# Editing an Antibody Fv Against a UDP Binding Domain-Containing Protein

The target was a UDP binding domain-containing protein from an unclassified *Mesorhizobium*, possibly a single domain of it.

Target sequence: MPVVGSRILVMGAAFKENCPDLRNSKVADIVTRLKEYNAGIDIWDPWVDAQECARAFGITSMKDIPDEPYDGVIVAVGHRQFRALGVDGLQALCKTPGVIYDIKGLFRRHVTDGRF

Starting Fv, numbered sequentially along each chain: VH: QVQLTESGPGLVAPSQSLSITCTVSGFSLTDYSVHWVRQPPGKGLEWLVVIYRNGDGEYNSALKSRLSISKDNSKSQVFLKMNSLQTDDTAMYYCARFKDGNYWGQGTTLTVSS VL: DIELTQSPATLSVTPGDSVSLSCRASQSIVIRLHWYQQKSHESPRLLIKYISESVSGIPSRFSGSGSGTDFTLSINSVETEDFGMYFCQQRFSHRFTFGGGTKLEIK

Predicted complex (target, then binder):
């Protein structure tokens, strides 16, 4: 599907799992790359401060799990709240058709579409 | 503060169509989905439909052929339409926002009666 | 569509009793189960989110538990203001569904 006009969920903004620290987060590179394609980006991170995330990435993060489906979902940080979703919960965040990319390998490979 | 307010016709004859408006304040319809839920007198809650930020909808599968949803972001209004009303469509109709809090309107009663 | 079955339909208790309300899903909904209270002539009120997470402003006597398909709302030492309807809701699918409700009433 075309990236322009796509709705992409980035799961995680923190530097590392189970941590509110945004300093030196590699998620910034992912967000920057997605912005270059004019994708609509939402960030879900239950740990980080939403206003700090807005200052760092230009996007206010969500504390709660999203309630609408996305064209693409990127699992960027291994927070325990993401592990608690399970495979079925992760798939429920994505449209059909849609793309799931599990950078951290939190889920079995046969249920995700790849990694960068 | 977040508010949702339903307005509708109150009484409608069988076989007619329902049109109900949800007016929201304290948030933008470009930032949040809005849901419709109904409750027949003395009965439980029945989820009807959601309208997403981009205007797409997802419908209760049993009612999909009779429901449509749309919105006007600039007026902060969500519109629910239901066709071919029957007496068992008599209920309290709520609009709600479930993300980043939990907000319901006070509801509007629809009675379907001749 | 995901069906939620609540039991019992009615629970008659005396203030001070502890009670458990059951919600069963027709398929796994993982952690996406929420509980609501509805008093007469009011809109529903969120009590518990994600099976067991507390909601601000809700008394600690309300707690949730369960996993997968079987969920429980517990009320420790019921108070007179707790009487009313209780509903579970799943948000796993894009079509949010509710259980049929349990009425908690004074004996």

All structures and effects on binding described here were computed, and none was measured experimentally.

## 1. Heavy-chain Arg53→Ala

Arg53→Ala likely made a poorer binder than the parent sequence, meaning the best design so far. This CDR-H2 arginine had formed salt bridges with target Asp42 and Glu68, despite lying near target Arg7. Alanine could supply neither the reach nor the charge, and the variant could not be placed reliably on the target.

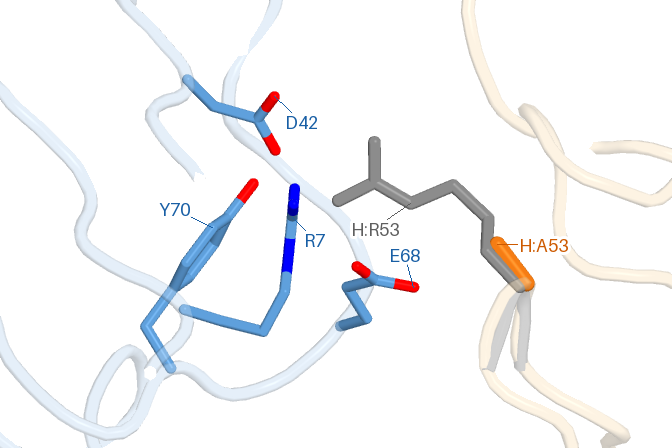
Heavy-chain Arg53→Ala overlaid on the earlier pose, with the old side chain gray, the new one orange, and target Arg7, Asp42, Glu68 and Tyr70 blue. Each close-up shows one of several predicted models, with close polar atoms joined by dashes; the text counts only contacts that most of the models share.

## 2. Heavy-chain Ser33→Leu and light-chain Phe92→Ile

Grafting Ser33→Leu and Phe92→Ile onto the parent sequence loosened its predicted grip. Ser33, in CDR-H1, had grazed target Asp67 and Glu68, while Phe92, in CDR-L3, lay against the helical target residues Asp88, Gly89 and Ala92. Leucine may have crowded the acids, or isoleucine covered the helix less well, but the uncertain pose implicated neither specifically.

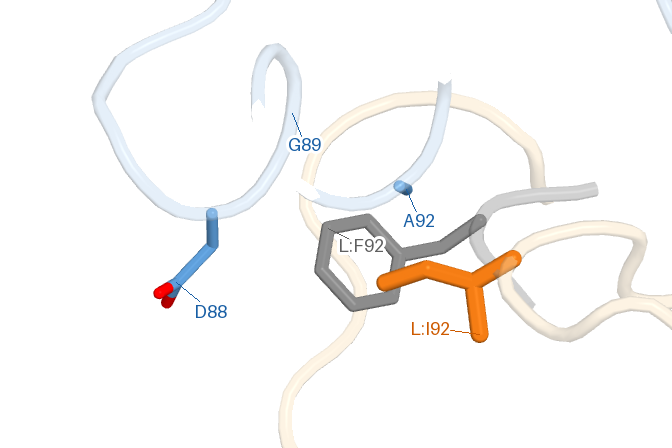
Light-chain Phe92→Ile beside target Asp88, Gly89 and Ala92.

## 3. Heavy-chain Asp100→His and light-chain His94→Ile

Introduced together, Asp100→His and His94→Ile compromised the predicted affinity. The first removed a CDR-H3 negative charge near target Asp64, which might have eased repulsion. The second replaced a CDR-L3 histidine that rested on target Pro69 and hydrogen-bonded to the backbone of target Ala92. No dependable pose emerged, and either edit could have been responsible.

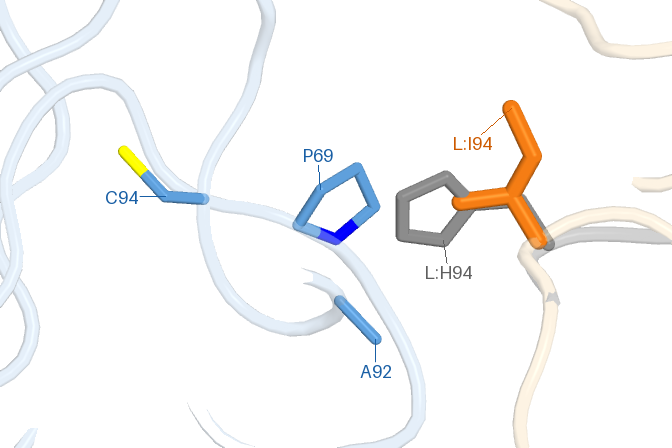
Light-chain His94→Ile beside target Pro69, Ala92 and Cys94.

## 4. Light-chain Val30→Leu

With Val30→Leu, modeled binding deteriorated. This CDR-L1 valine had packed against target Leu85, and its replacement left the pose uncertain. Both side chains are hydrophobic, so valine's compact shape may have mattered.

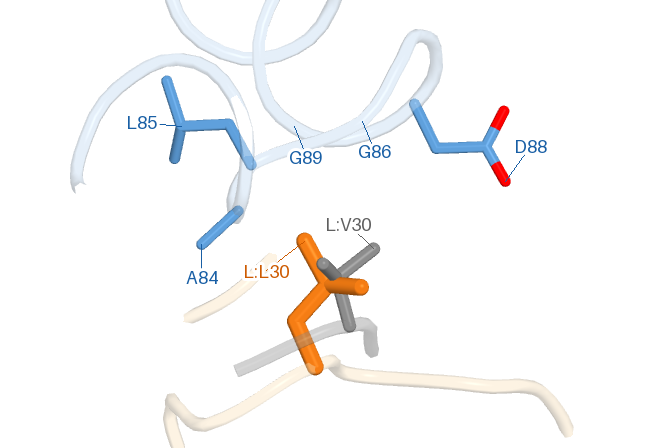
Light-chain Val30→Leu near target Ala84, Leu85 and Asp88.

## 5. Light-chain His94→Ile

His94→Ile alone likely made a poorer binder, with no reliable pose. Isoleucine could in principle pack against target Pro69, but its side chain could not hydrogen-bond to the backbone of target Ala92. This edit could therefore account for variant 3, leaving the effect of heavy-chain Asp100→His unknown.

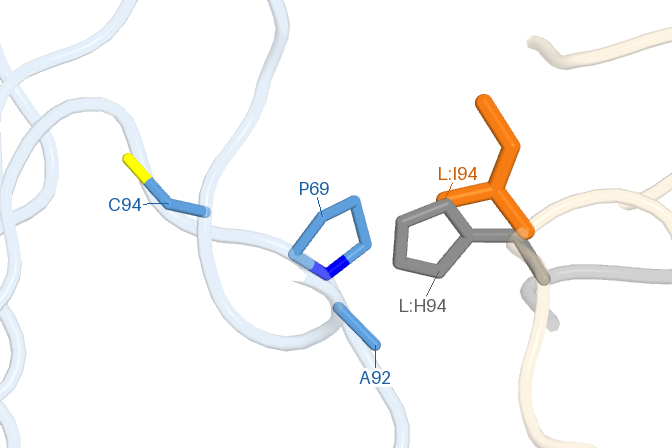
Light-chain His94→Ile with target Pro69, Ala92 and Cys94.

## 6. Heavy-chain Ser33→Arg

Grafting Ser33→Arg onto the parent sequence loosened its predicted grip and left its placement unresolved. A positive charge seemed suited to the neighboring target Asp67 and Glu68, but arginine may have needed more room than serine's position offered.

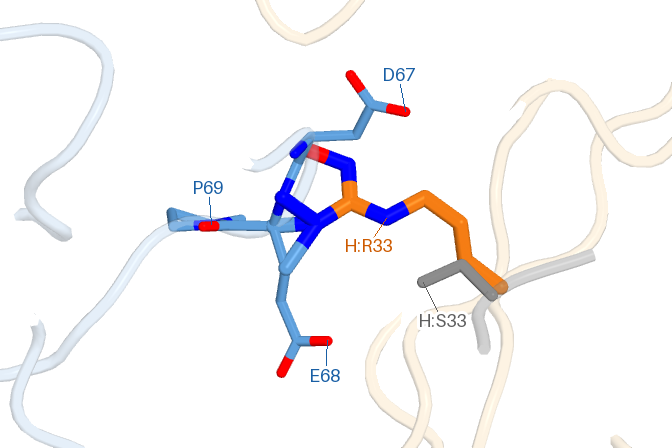
Heavy-chain Ser33→Arg beside target Asp67, Glu68 and Pro69.

## 7. Heavy-chain Tyr52→Asn

Introduced into the binder, Tyr52→Asn compromised the predicted affinity. The CDR-H2 tyrosine had lain against target Glu68 and Pro69, and no convincing pose was found without it. Aromatic rings pack well on proline, and the small, polar asparagine probably offered too little surface.

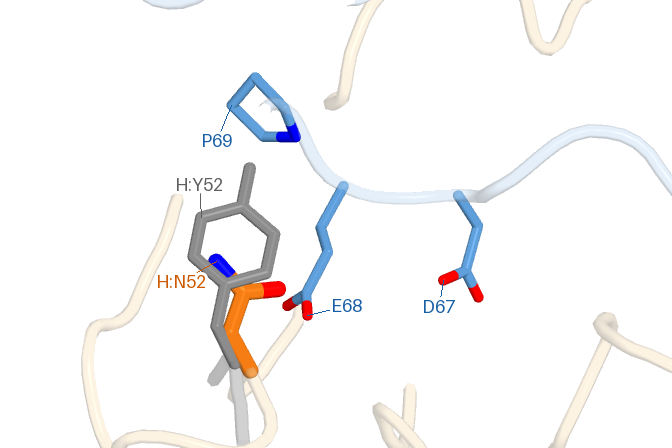
Heavy-chain Tyr52→Asn beside target Asp67, Glu68 and Pro69.

## 8. Heavy-chain Tyr52→Ile

With Tyr52→Ile, modeled binding deteriorated, and the pose was again uncertain. Hydrophobicity alone apparently did not replace a flat ring against target Glu68 and Pro69.

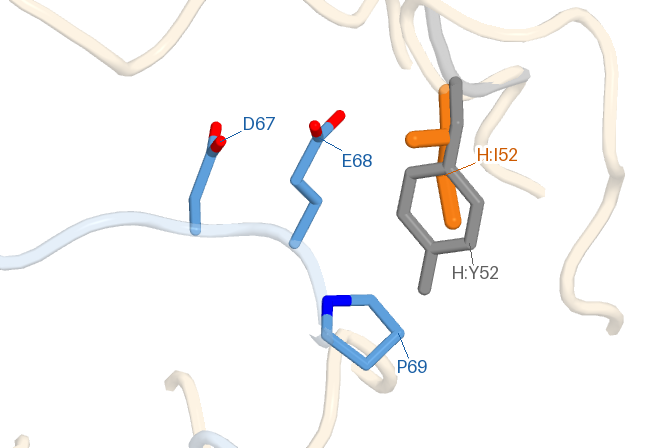
Heavy-chain Tyr52→Ile overlaid on the earlier pose, near target Glu68 and Pro69.

## 9. Heavy-chain Tyr52→Phe and Arg53→Gln

Tyr52→Phe with Arg53→Gln likely made a poorer binder, one that could not be positioned confidently. Phenylalanine retained the ring, but neutral glutamine could not form salt bridges with target Asp42 and Glu68. Given variant 1, the missing charge was a plausible cause, although the missing hydroxyl could not be excluded.

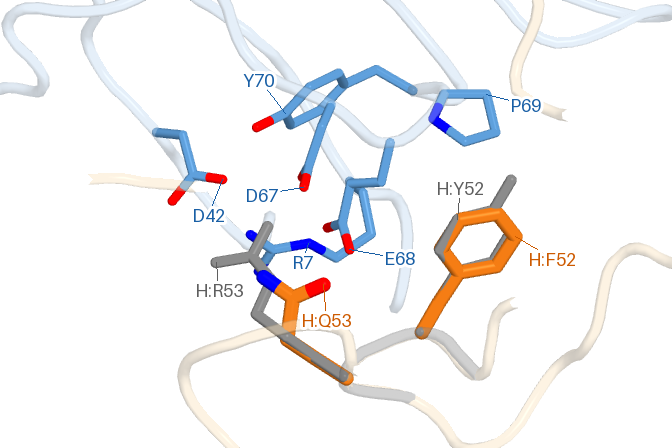
Heavy-chain Tyr52→Phe and Arg53→Gln overlaid on the earlier pose, near target Asp42, Glu68 and Pro69.

## 10. Heavy-chain Asn54→Glu and light-chain Tyr50→Thr

Grafting Asn54→Glu and Tyr50→Thr onto the parent sequence improved its predicted grip, and both were carried forward. Asn54, in CDR-H2, had made no persistent contact. The longer, acidic glutamate packed against target Arg7 and formed a salt bridge with target Lys95, though it also approached target Asp71. In CDR-L2, threonine gave up tyrosine's packing on target Ile65.

The pose shifted as well. Heavy-chain Asp56 paired with target Lys95, and heavy-chain Lys99 lost its hydrogen bond to the backbone of target Asp64. Heavy-chain Asp100 no longer lay near that acid, but light-chain Glu53 now did. The gain could not be assigned to either edit alone.

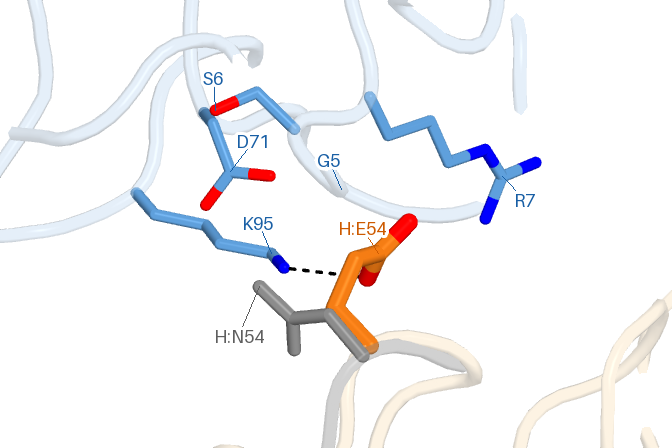
Heavy-chain Asn54→Glu near target Arg7, Asp71 and Lys95, with the old binder overlaid on the new pose.

## 11. Heavy-chain Ser33→His

Introduced into the new parent sequence, Ser33→His severely compromised the predicted affinity. In the shifted pose, serine had hydrogen-bonded to target Glu68. Histidine can also donate a hydrogen bond, but its ring probably fitted poorly, and no reliable pose remained.

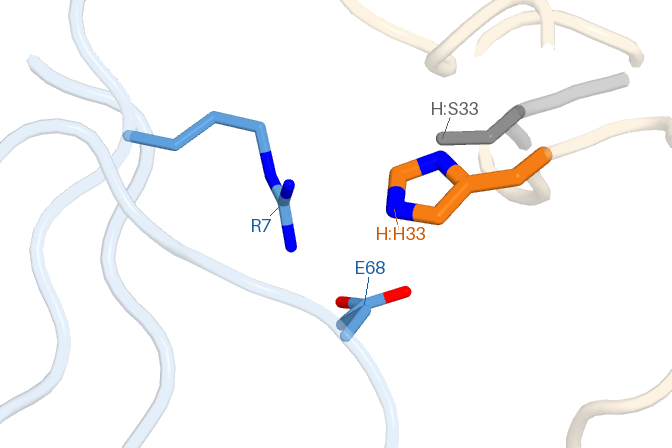
Heavy-chain Ser33→His near target Arg7 and Glu68.

## 12. Light-chain Ile31→Phe

With Ile31→Phe, modeled binding improved, and the edit was retained. The CDR-L1 isoleucine had only brushed target Ile65, whereas phenylalanine packed against both Ile65 and Leu85 of the target. In this setting, its longer reach presumably buried more hydrophobic surface.

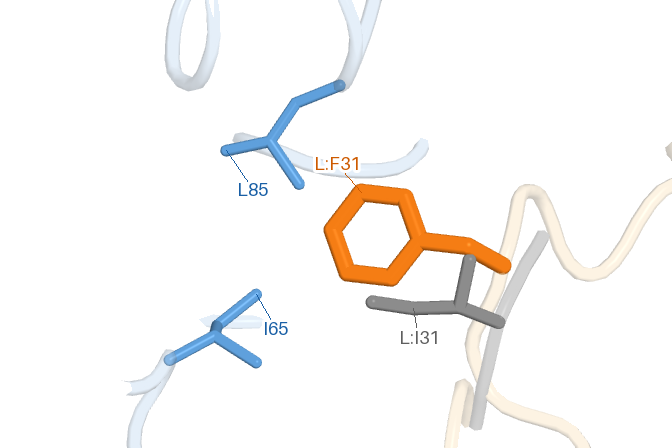
Light-chain Ile31→Phe beside target Ile65 and Leu85.

## 13. Heavy-chain Arg53→Glu and light-chain His94→Met

Arg53→Glu with His94→Met likely made a far poorer binder, with no dependable pose. Glutamate reversed the charge that had paired with target Asp42 and Glu68, while methionine lacked histidine's means of bonding to the backbone of target Ala92. Both changes were plausibly harmful, but their shares were inseparable.

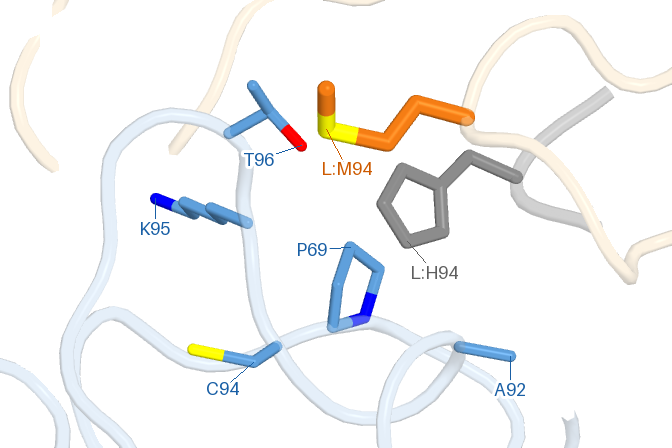
Light-chain His94→Met near target Pro69, Ala92 and Lys95.

## 14. Heavy-chain Ser33→Arg

Grafting Ser33→Arg onto the updated parent sequence greatly loosened its predicted grip. Serine's hydrogen bond to target Glu68 was given up, and no convincing arrangement replaced it. Every larger residue tried here had accompanied a decline, suggesting that size outweighed charge.

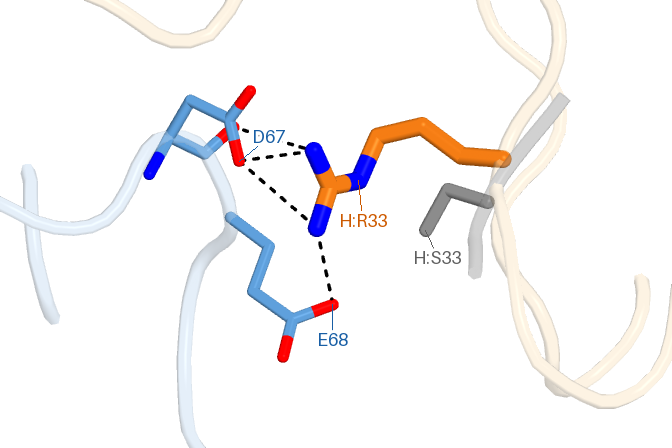
Heavy-chain Ser33→Arg beside target Asp67 and Glu68.

## 15. Heavy-chain Lys99→His

Introduced into the binder, Lys99→His improved the predicted affinity and was carried forward. The CDR-H3 lysine had made only glancing contact with target Met62 and Asp67. Histidine packed against target Met62, Pro66 and Asp67 and hydrogen-bonded to the backbone of target Asp64 and Ile65. A compact polar ring apparently suited this loop better than a flexible cation, despite the nearby acids.

Elsewhere, heavy-chain Arg53 gained a hydrogen bond to target Tyr70, while heavy-chain Glu54 lost its salt bridge. Light-chain Phe31 exchanged target Ile65 for Ala84, and light-chain Arg32 lost its hydrogen bond to the backbone of target Pro66.

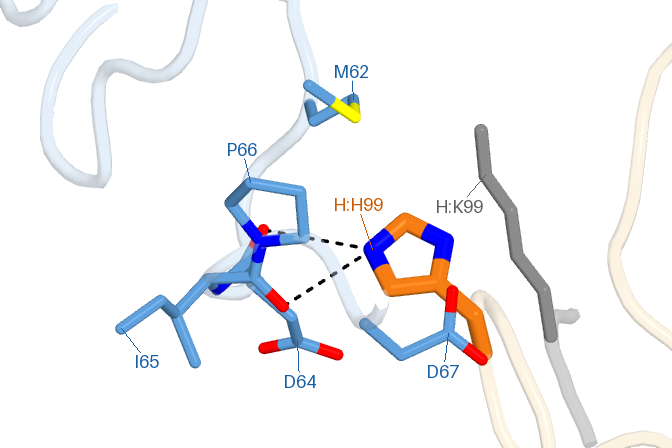
Heavy-chain Lys99→His with target Met62, Asp64, Ile65, Pro66 and Asp67.

## 16. Heavy-chain Tyr52→Arg and Arg53→Ser

With Tyr52→Arg and Arg53→Ser, modeled binding deteriorated sharply. Arg52 still packed against target Glu68 and Pro69, and Ser53 hydrogen-bonded to target Glu68. However, the salt bridges to target Asp42 and Glu68 disappeared, as did the hydrogen bond to target Tyr70. Heavy-chain His99 also lost its bond to target Asp64. An arginine one position earlier apparently could not substitute, although removing tyrosine may have contributed.

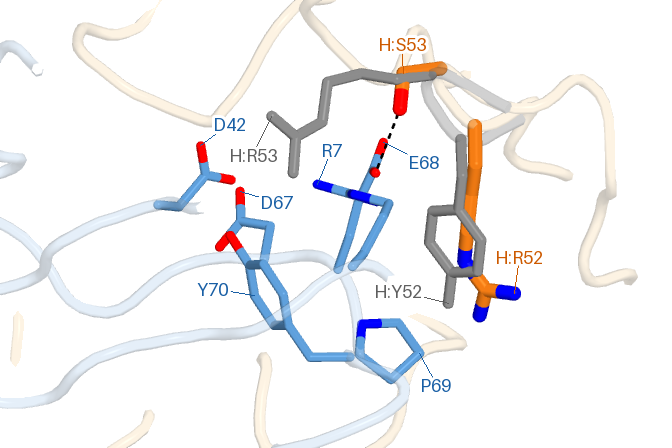
Heavy-chain Tyr52→Arg and Arg53→Ser near target Asp42, Glu68, Pro69 and Tyr70.

## 17. Heavy-chain Tyr52→Ile

Tyr52→Ile likely made a far poorer binder than the current parent sequence, and its pose was unresolved. As in variant 8, the branched side chain seemed unable to reproduce tyrosine's packing on target Glu68 and Pro69.

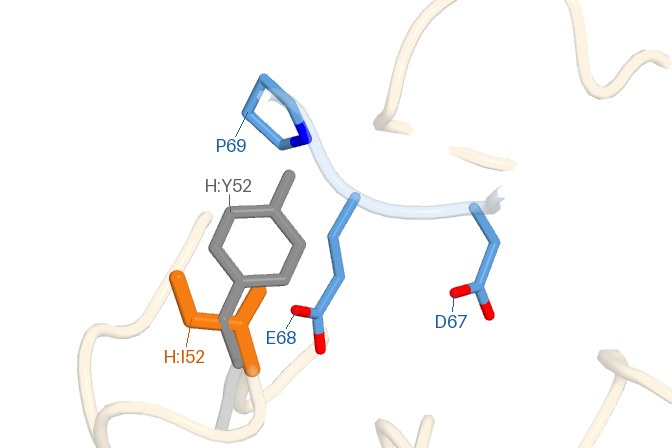
Heavy-chain Tyr52→Ile beside target Asp67, Glu68 and Pro69.

## 18. Light-chain Phe31→Ile and Arg32→Leu

Grafting Phe31→Ile and Arg32→Leu onto the parent sequence improved its predicted grip, and both were retained. The restored isoleucine kept phenylalanine's contacts with target Ala84 and Leu85, so the ring appeared dispensable in this setting. Arg32 had packed on target Ile65, whereas leucine packed on target Leu85. Light-chain Phe92 also exchanged target Gly89 for Ala92. Clustering aliphatic CDR-L1 side chains around target Leu85 plausibly helped, but neither edit was tested alone on this parent sequence.

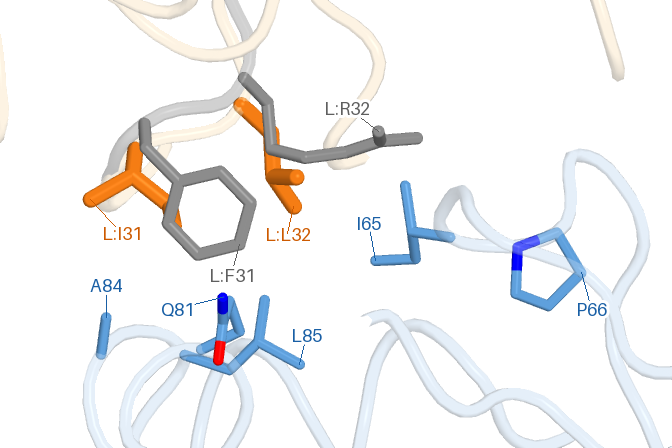
Light-chain Phe31→Ile and Arg32→Leu near target Ile65, Ala84 and Leu85.

## The resulting design

Variant 18 was the best overall, with a confidently modeled interface and far better predicted binding than the starting Fv. It carried heavy-chain Asn54→Glu and Lys99→His, together with light-chain Arg32→Leu and Tyr50→Thr.

Final sequence: VH: QVQLTESGPGLVAPSQSLSITCTVSGFSLTDYSVHWVRQPPGKGLEWLVVIYREGDGEYNSALKSRLSISKDNSKSQVFLKMNSLQTDDTAMYYCARFHDGNYWGQGTTLTVSS VL: DIELTQSPATLSVTPGDSVSLSCRASQSIVILLHWYQQKSHESPRLLIKTISESVSGIPSRFSGSGSGTDFTLSINSVETEDFGMYFCQQRFSHRFTFGGGTKLEIK

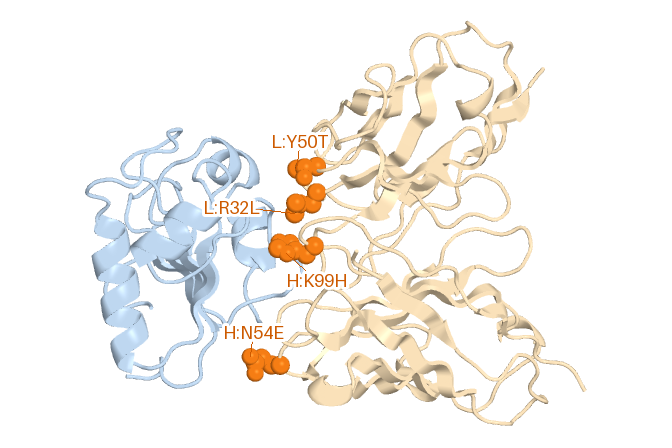
The final complex, with the target pale blue, the binder pale orange, and side chains differing from the start shown as orange spheres.

## What the predictions favored

At the target's acidic loop, the predictions favored shape and hydrogen bonding as well as charge. Heavy-chain position 53 called for arginine to reach target Asp42 and Glu68, position 52 for tyrosine against target Glu68 and Pro69, and position 33 for a small serine bonding to target Glu68. Histidine suited heavy-chain position 99 and light-chain position 94, where it combined packing with hydrogen bonds to the target backbone.

Around target Ala84 and Leu85, the favored design presented hydrophobic valine, isoleucine and leucine at light-chain positions 30 to 32, with light-chain Phe92 against target Asp88 and Ala92. Heavy-chain Glu54 and light-chain Thr50 were favored only as a pair, and neither held a steady contact in the final model.

The predictions argued against enlarging heavy-chain Ser33 or light-chain Val30, removing the ring of heavy-chain Tyr52, neutralizing or reversing heavy-chain Arg53, and making light-chain His94 nonpolar.